# Reading a Nanobody Interface with a DUF3168 Protein

An arginine sits in a loop just beyond a helix, offering a positive charge beside a patch of leucines. It belongs to our target, a DUF3168 domain-containing protein from Novosphingobium sp. 9U.

Target sequence: MMFDQALILRLKTLCRNVYLNEAPERYSLPCVIVSRIDVDPTIDLDGWDGTATSIYRIDTYAASAKDARALAVKIMADFKQWRDPSFQALDPAGITDVLDKTTVKKLYSTRMTWQVFGPLI

Starting nanobody binder: DVQLVESGGGLVQAGGSLGLSCAASGTISDLNLMGWYRQAPGKQREMVATSNRDGETLYADSAKGRFTISRDNAKNTVYLQMNSLKPEDTAVYYCNYLGWVSPDTLRSYWGQGTQVTVSS

The predicted pose of the binder on its target:
Amino acid sequence: MMFDQALILRLKTLCRNVYLNEAPERYSLPCVIVSRIDVDPTIDLDGWDGTATSIYRIDTYAASAKDARALAVKIMADFKQWRDPSFQALDPAGITDVLDKTTVKKLYSTRMTWQVFGPLI
Amino acid sequence: DVQLVESGGGLVQAGGSLGLSCAASGTISDLNLMGWYRQAPGKQREMVATSNRDGETLYADSAKGRFTISRDNAKNTVYLQMNSLKPEDTAVYYCNYLGWVSPDTLRSYWGQGTQVTVSS
């Protein structure tokens, strides 16, 4: 999908380490993990017009909560100005700070949810 | 600040080929995105192709298989090779650079544009 590729390339301008769906076994911090978690095609009485509303999760990870949040804010500031043919609307839908305690080192993340409207195909 | 110098536009027959180049100078960040957009009369500007410094690329569907973006990072220059040109490719082509100009400031820069005209 063109938006997925555009999103990854855009995020790689903001952070060197961008991963799809999950971090690899050997990952580097800070990093960004991107997942598409829902797609809702636009359907009315005339059928499907080729557009959809999609929900993306974009998580920033860092060794401190401050750094994870700072990267998320930079992404939010960039997306506010970002215009691209791969989407008609790009809107934030939620933000939550998270601490991952399941590793030897604590991992701080800022979890963002983004709503994207545009062509699916 | 970043300055962009575009070249390579012109008039070409349908089925022909044309190469565009865009050199960036000034405060060039380690992480950046460069690319080509185009705008035909009465239409909105659209992405044609983009590339980061690692050589990862994105193409519009209209460009796939016909156009190739490449970079020379030593010269901070991006190229667009356009093959099998069609009259609908006629547009002003703009170079774009996206990158950091300070630790906290990400900015987008545009070239002046170069006309590409494809005659039938």

All structures and outcomes here are computed, and none is measured at the bench. Each mutant is made from, and compared with, the baseline, the best design so far. Mutations are always in the binder.

## The CDR loops along the helical face

What happens if we change L to Q at position 31, T to V at position 50 and P to D at position 103? The CDR1 leucine rests against target T13, C15 and R16, the CDR2 threonine grazes target L9, and the CDR3 proline's backbone hydrogen-bonds to target K74.

Prediction: The mutant is expected to reduce affinity, and no reliable pose emerges. Losing leucine's nonpolar packing may contribute, but the three effects cannot be separated.

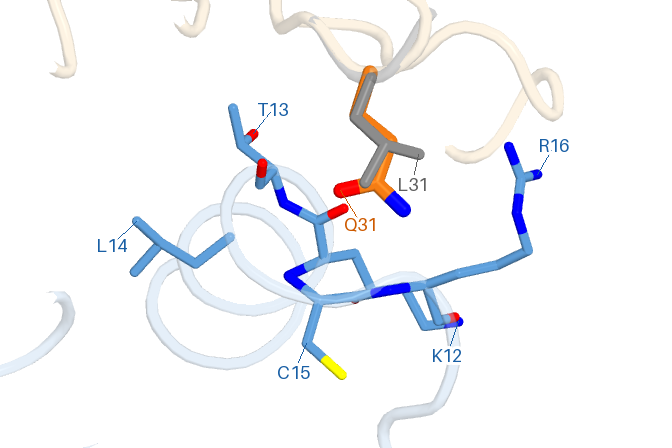
L to Q at position 31, overlaid on the earlier pose near target T13, C15 and R16, with the old side chain gray, the new orange and the target blue. Throughout, dashed lines are the polar contacts of just the one model drawn; some don't hold up in repeat predictions, and the text doesn't count them.

Binder L98, in CDR3, lies against target R10 and T13. What follows from L to N at position 98?

Prediction: A loss is predicted, with the binder's placement uncertain. In this baseline, a polar amide may not make up for leucine's packing.

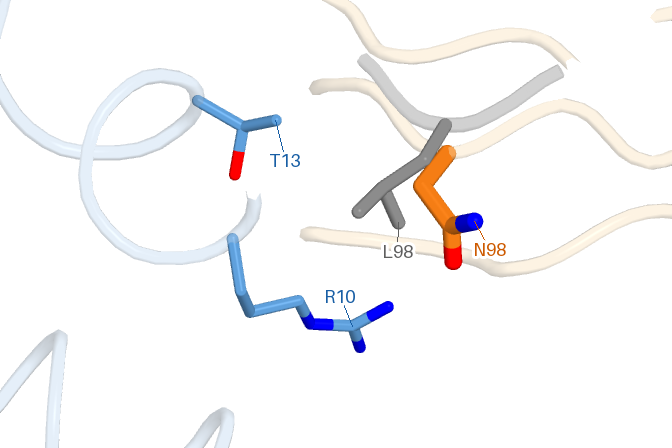
L to N at position 98, beside target R10 and T13.

In CDR1, binder L33 contacts target L9. How does L to I at position 33 fare?

Prediction: It is predicted to destabilize the complex and yields no dependable pose. Both side chains are equally large and nonpolar, so isoleucine's branch near the backbone may be a poorer fit.

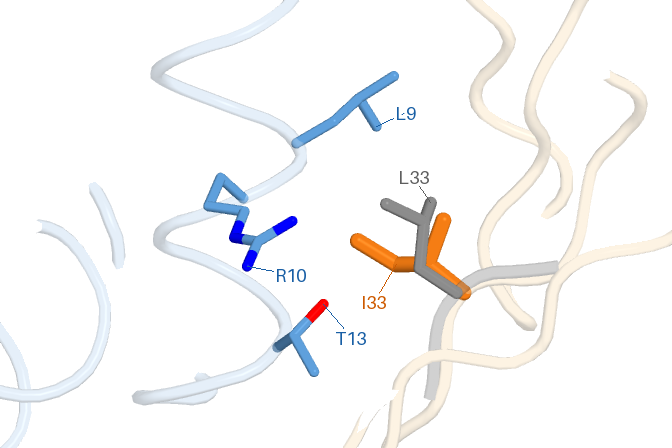
L to I at position 33, overlaid on the earlier pose near target L9, R10 and T13.

What about Y to W at position 59, where the CDR2 tyrosine only brushes target M2?

Prediction: Affinity is expected to fall. With so slight a starting contact and no trustworthy new pose, the contacts offer no explanation.

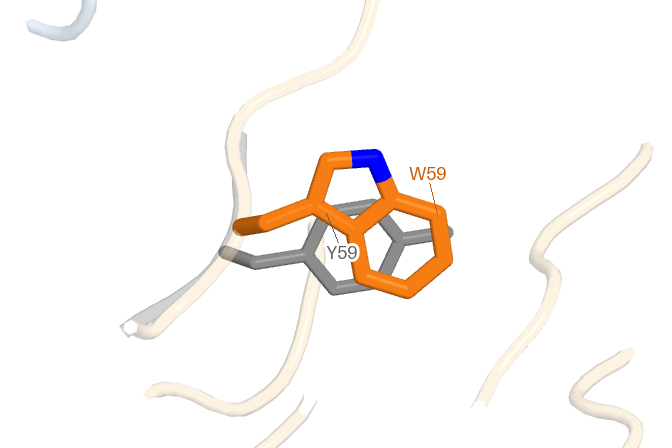
Y to W at position 59, with no target residue close enough to draw.

Binder D104, in CDR3, forms a salt bridge with target K74. What does D to G at position 104 do?

Prediction: The result is a predicted loss, without a settled pose. Glycine removes the charge and may also loosen the loop.

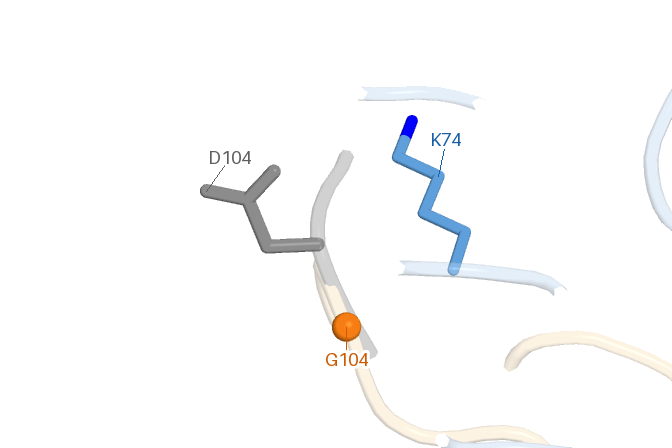
D to G at position 104, beside target K74.

Binder D30 in CDR1 pairs with target R16, while binder L33 and P103 meet target L9 and K74, respectively. What if we combine D to E at position 30, L to F at position 33 and P to R at position 103?

Prediction: Together they are expected to reduce affinity, and the pose is unresolved. All three side chains grow, so crowding is plausible, though no single mutation can be blamed.

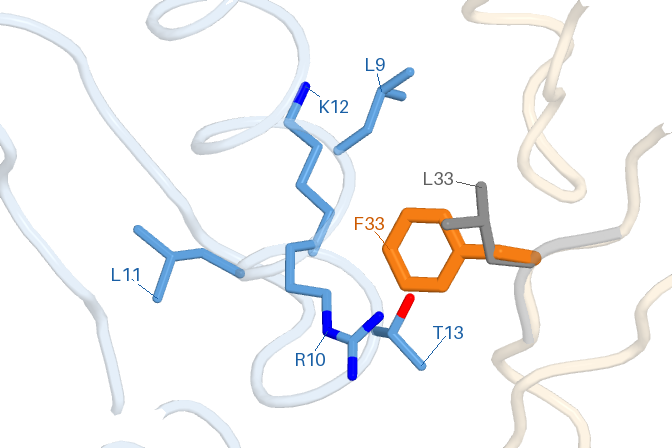
L to F at position 33, overlaid on the earlier pose near target L9 through T13.

## Around target D78 and R16

Binder L106, in CDR3, sits against target L14 and D78. What would you expect from L to K at position 106?

Prediction: This is a predicted gain, and the mutant becomes the baseline. The lysine forms a salt bridge with target D78 and a hydrogen bond with target T13. These apparently outweigh its closeness to the positive target R10 and two lost contacts, binder L98 with target T13 and binder D104 with target K74.

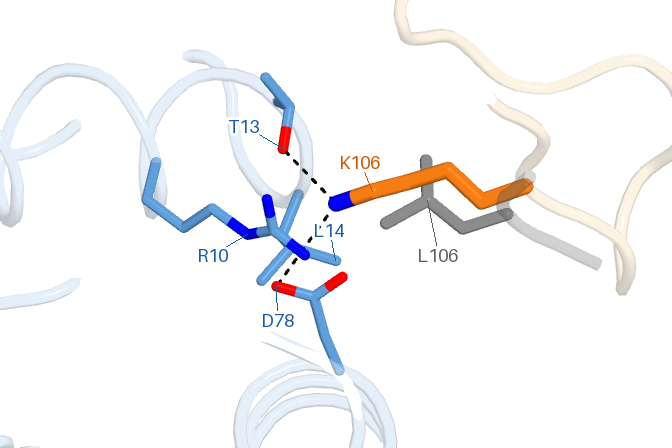
L to K at position 106, among target R10, T13, L14 and D78.

Binder D30 still pairs with target R16. How does D to H at position 30 turn out?

Prediction: It is expected to reduce affinity sharply, leaving no reliable pose. Histidine is mostly neutral and probably cannot replace a carboxylate opposite arginine.

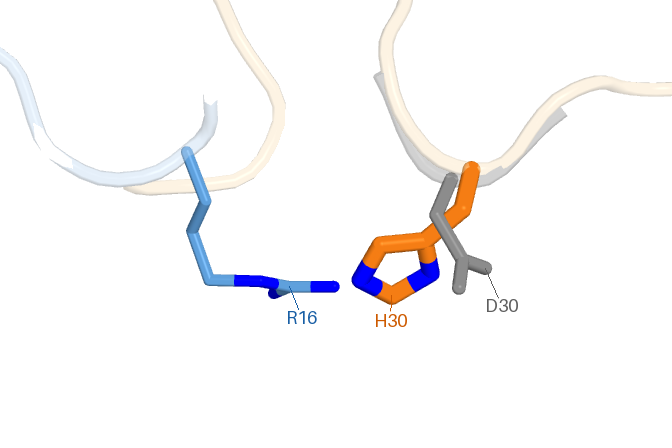
D to H at position 30, beside target R16.

Suppose D to H at position 30 comes with E to I at position 56 and P to T at position 103. The aspartate pairs with target R16, the CDR2 glutamate lies along target K12 in a salt bridge, and the proline now just grazes target K74. What results?

Prediction: A large loss is predicted, with the pose again uncertain. Removing two acids that face positive residues is a likely cause, although their shares are unknown.

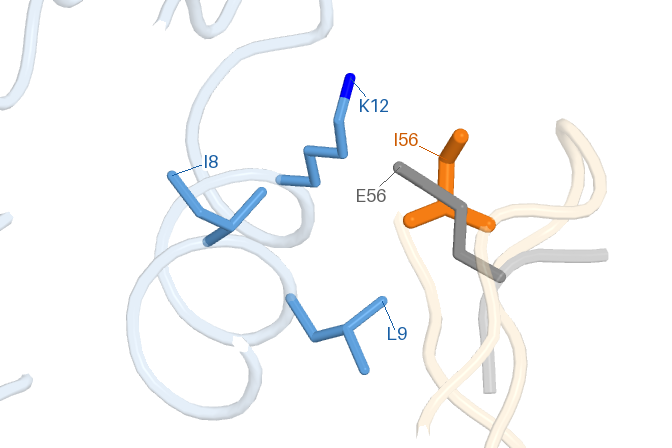
E to I at position 56, near target I8, L9 and K12.

## CDR3 between target R10 and D78

With lysine at binder position 106, binder L98 keeps its packing against target R10 alone. What does L to N at position 98 do here?

Prediction: This time it is predicted to stabilize the complex, and it joins the baseline. The asparagine lightly touches target R10, T13 and D78. Binder K106 gains packing against target T13, and binder M47 and L58 reach target M2. An amide may suit this spot once lysine is nearby: the same mutation can have opposite effects in different backgrounds.

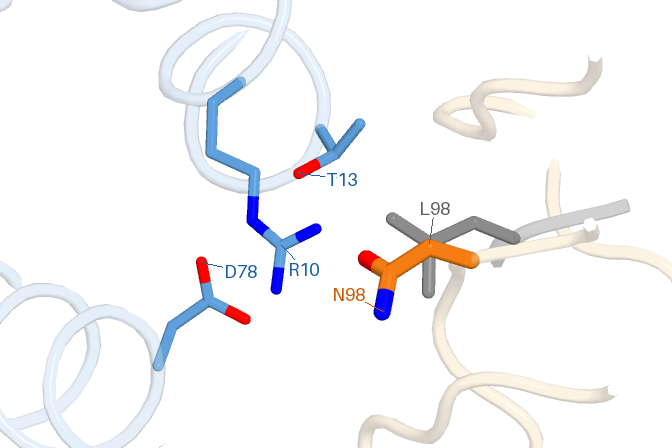
L to N at position 98, near target R10, T13 and D78.

Binder K106 now lies against target T13, L14 and D78, keeping its hydrogen bond and salt bridge, still close to target R10. What comes of K to V at position 106?

Prediction: Expected affinity drops steeply, and the binder cannot be placed with confidence. Valine removes any repulsion but probably lacks the reach and polar end that this position favors.

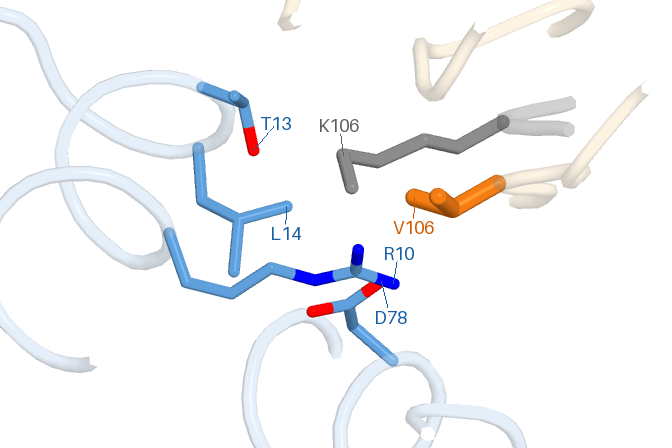
K to V at position 106, among target R10, T13, L14 and D78.

And N to D at position 98, where the amide skims target R10, T13 and D78?

Prediction: The mutation is predicted to destabilize the complex greatly, with no dependable pose. Shape hardly changes, so charge is the likely cause, perhaps through repulsion from target D78.

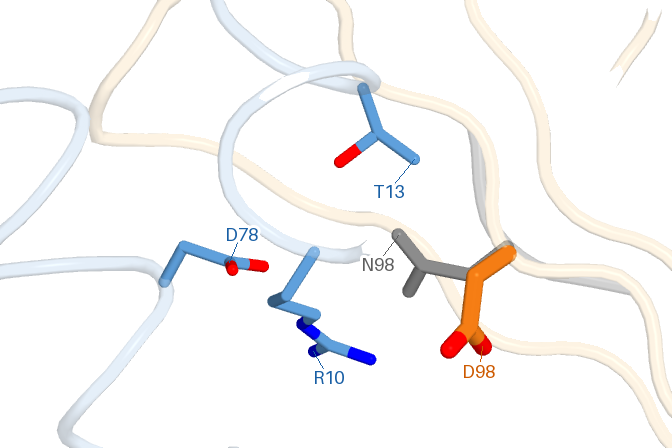
N to D at position 98, overlaid on the earlier pose near target R10, T13 and D78.

## The basic stretch from target R10 to R16

Binder E56 packs and pairs with target K12, while in CDR3 P103 brushes target K74 and S108 brushes target R10. What happens with E to D at position 56, P to D at position 103 and S to D at position 108?

Prediction: The trio is expected to enhance affinity and is carried forward. Binder D56 keeps the salt bridge and adds packing against target L9, binder D108 pairs with target R10, and binder D103 has no lasting contact. Binder D30 and D54 pick up salt bridges to target R16, while binder W100 loses its hydrogen bond to the backbone of target T13. Better charge matching plausibly explains the joint result.

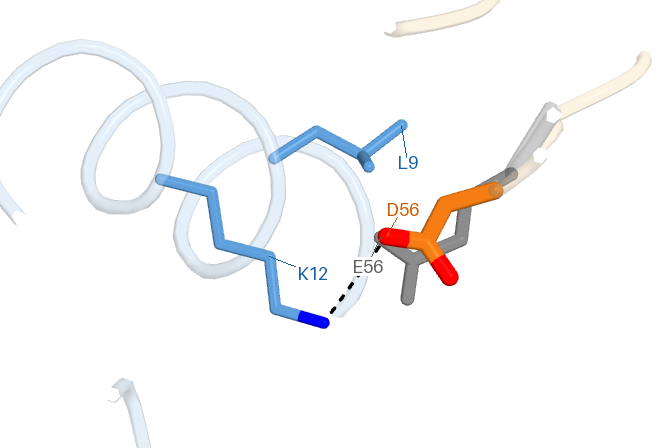
E to D at position 56, beside target L9 and K12.

What does D to G at position 108 do, given the aspartate's salt bridge with target R10?

Prediction: It brings a large predicted loss. Glycine makes no stable contact and the pose shifts, breaking binder D30's bridge to target R16 and binder K106's hydrogen bond to target T13. That lysine also moves away from target R10. The aspartate may anchor the pose while offsetting the neighboring positive charges.

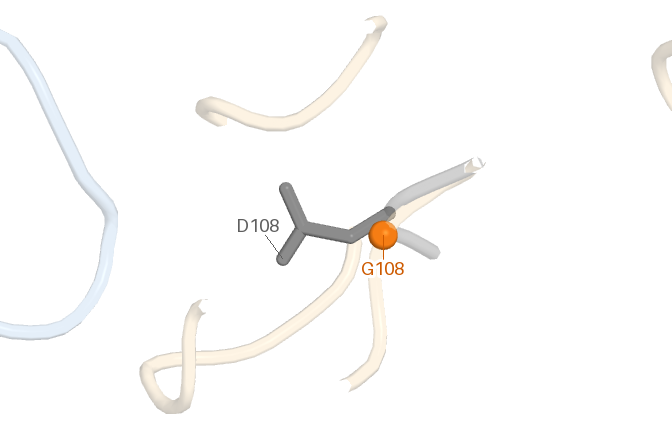
D to G at position 108, with the old binder overlaid on the new pose and no target residue close enough to draw.

In CDR2, binder N52 grazes target L9 and K12, binder D54 pairs with target R16, and binder Y59 skims target M2. How do N to S at position 52, D to N at position 54 and Y to W at position 59 fare together?

Prediction: They are expected to reduce affinity substantially. Positions 52 and 54 lose steady contact, and the tryptophan still only skims target M2. Binder L33 gains packing against target T13, but binder D56 leaves target L9, and framework Y37 lets go of target D84 and P85. The lost charge may matter, though it is not tested alone.

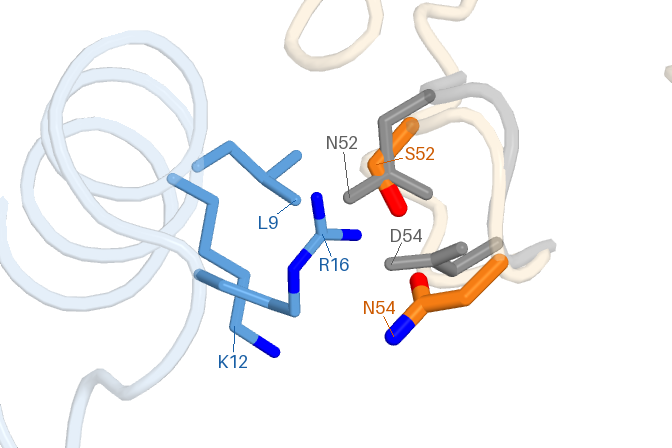
N to S at position 52 and D to N at position 54, near target L9, K12 and R16.

## Along the helix from target M2 to L14

Binder L58, in CDR2, spreads across target M2, Q5, A6 and L9. What follows from L to A at position 58?

Prediction: Expected affinity is essentially unchanged, and the baseline keeps leucine. Alanine contacts only target Q5, suggesting that the broader packing adds little.

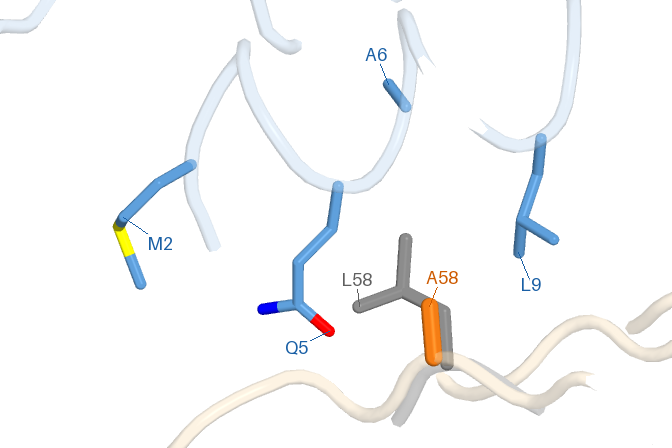
L to A at position 58, near target M2, Q5, A6 and L9.

Binder T50 grazes target L9, binder K106 engages target T13, L14 and D78, and binder R107 has no steady partner. What about T to S at position 50, K to I at position 106 and R to S at position 107?

Prediction: This mutant is predicted to destabilize the complex strongly. The serines leave their positions' contacts much as before, while isoleucine retains only target L14. Losing lysine's polar bonds would fit the valine result, though the other mutations may contribute.

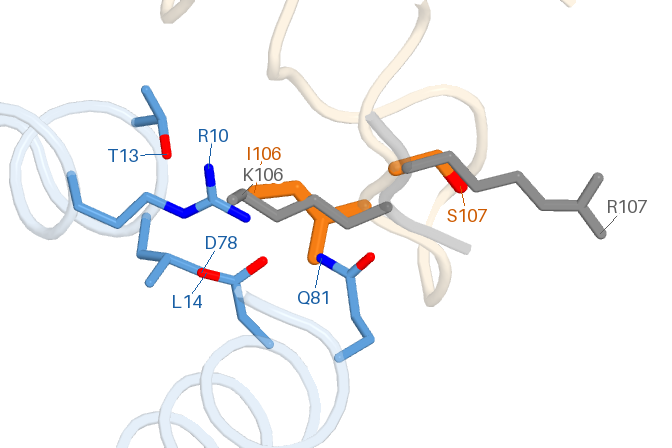
K to I at position 106 and R to S at position 107, near target R10, T13, L14, D78 and Q81.

## The whole interface

The best design overall: DVQLVESGGGLVQAGGSLGLSCAASGTISDLNLMGWYRQAPGKQREMVATSNRDGDTLYADSAKGRFTISRDNAKNTVYLQMNSLKPEDTAVYYCNYNGWVSDDTKRDYWGQGTQVTVSS

It carries E to D at position 56, L to N at position 98, P to D at position 103, L to K at position 106 and S to D at position 108. It shows a large predicted gain over the start, with a confidently modelled interface.

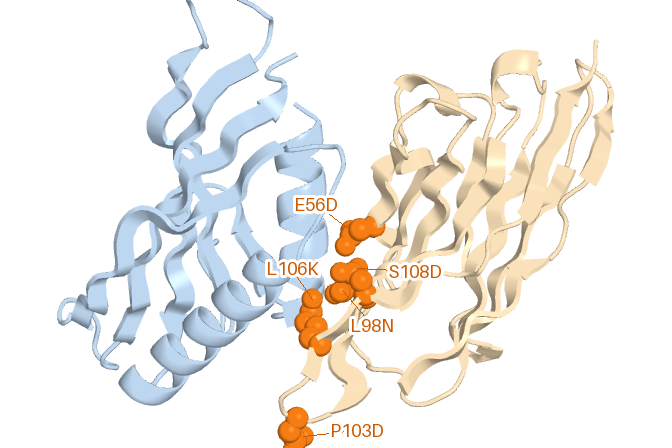
The final complex, with the target pale blue, the binder pale orange and side chains that differ from the start as orange spheres.

The predictions favor charges matched to their partners: binder aspartates at 30 and 54 for target R16, at 56 for target K12 and at 108 for target R10, plus lysine at 106 for target D78 and T13. Single mutations support positions 30, 106 and 108 most directly. Alongside that lysine, position 98 favors neutral, polar asparagine.

Modelled packing comes from binder L31 and L33 along the helix and its adjoining loop, binder W100 against target L14 and K74, and framework Y37 and M47. Position 58 tolerates a smaller side chain.

The predictions argue against removing the acids at 30 or 108, or placing a nonpolar residue at 106, an acid at 98 or isoleucine at 33. Even on this basic surface, a negative charge is favored only where its neighbors suit it.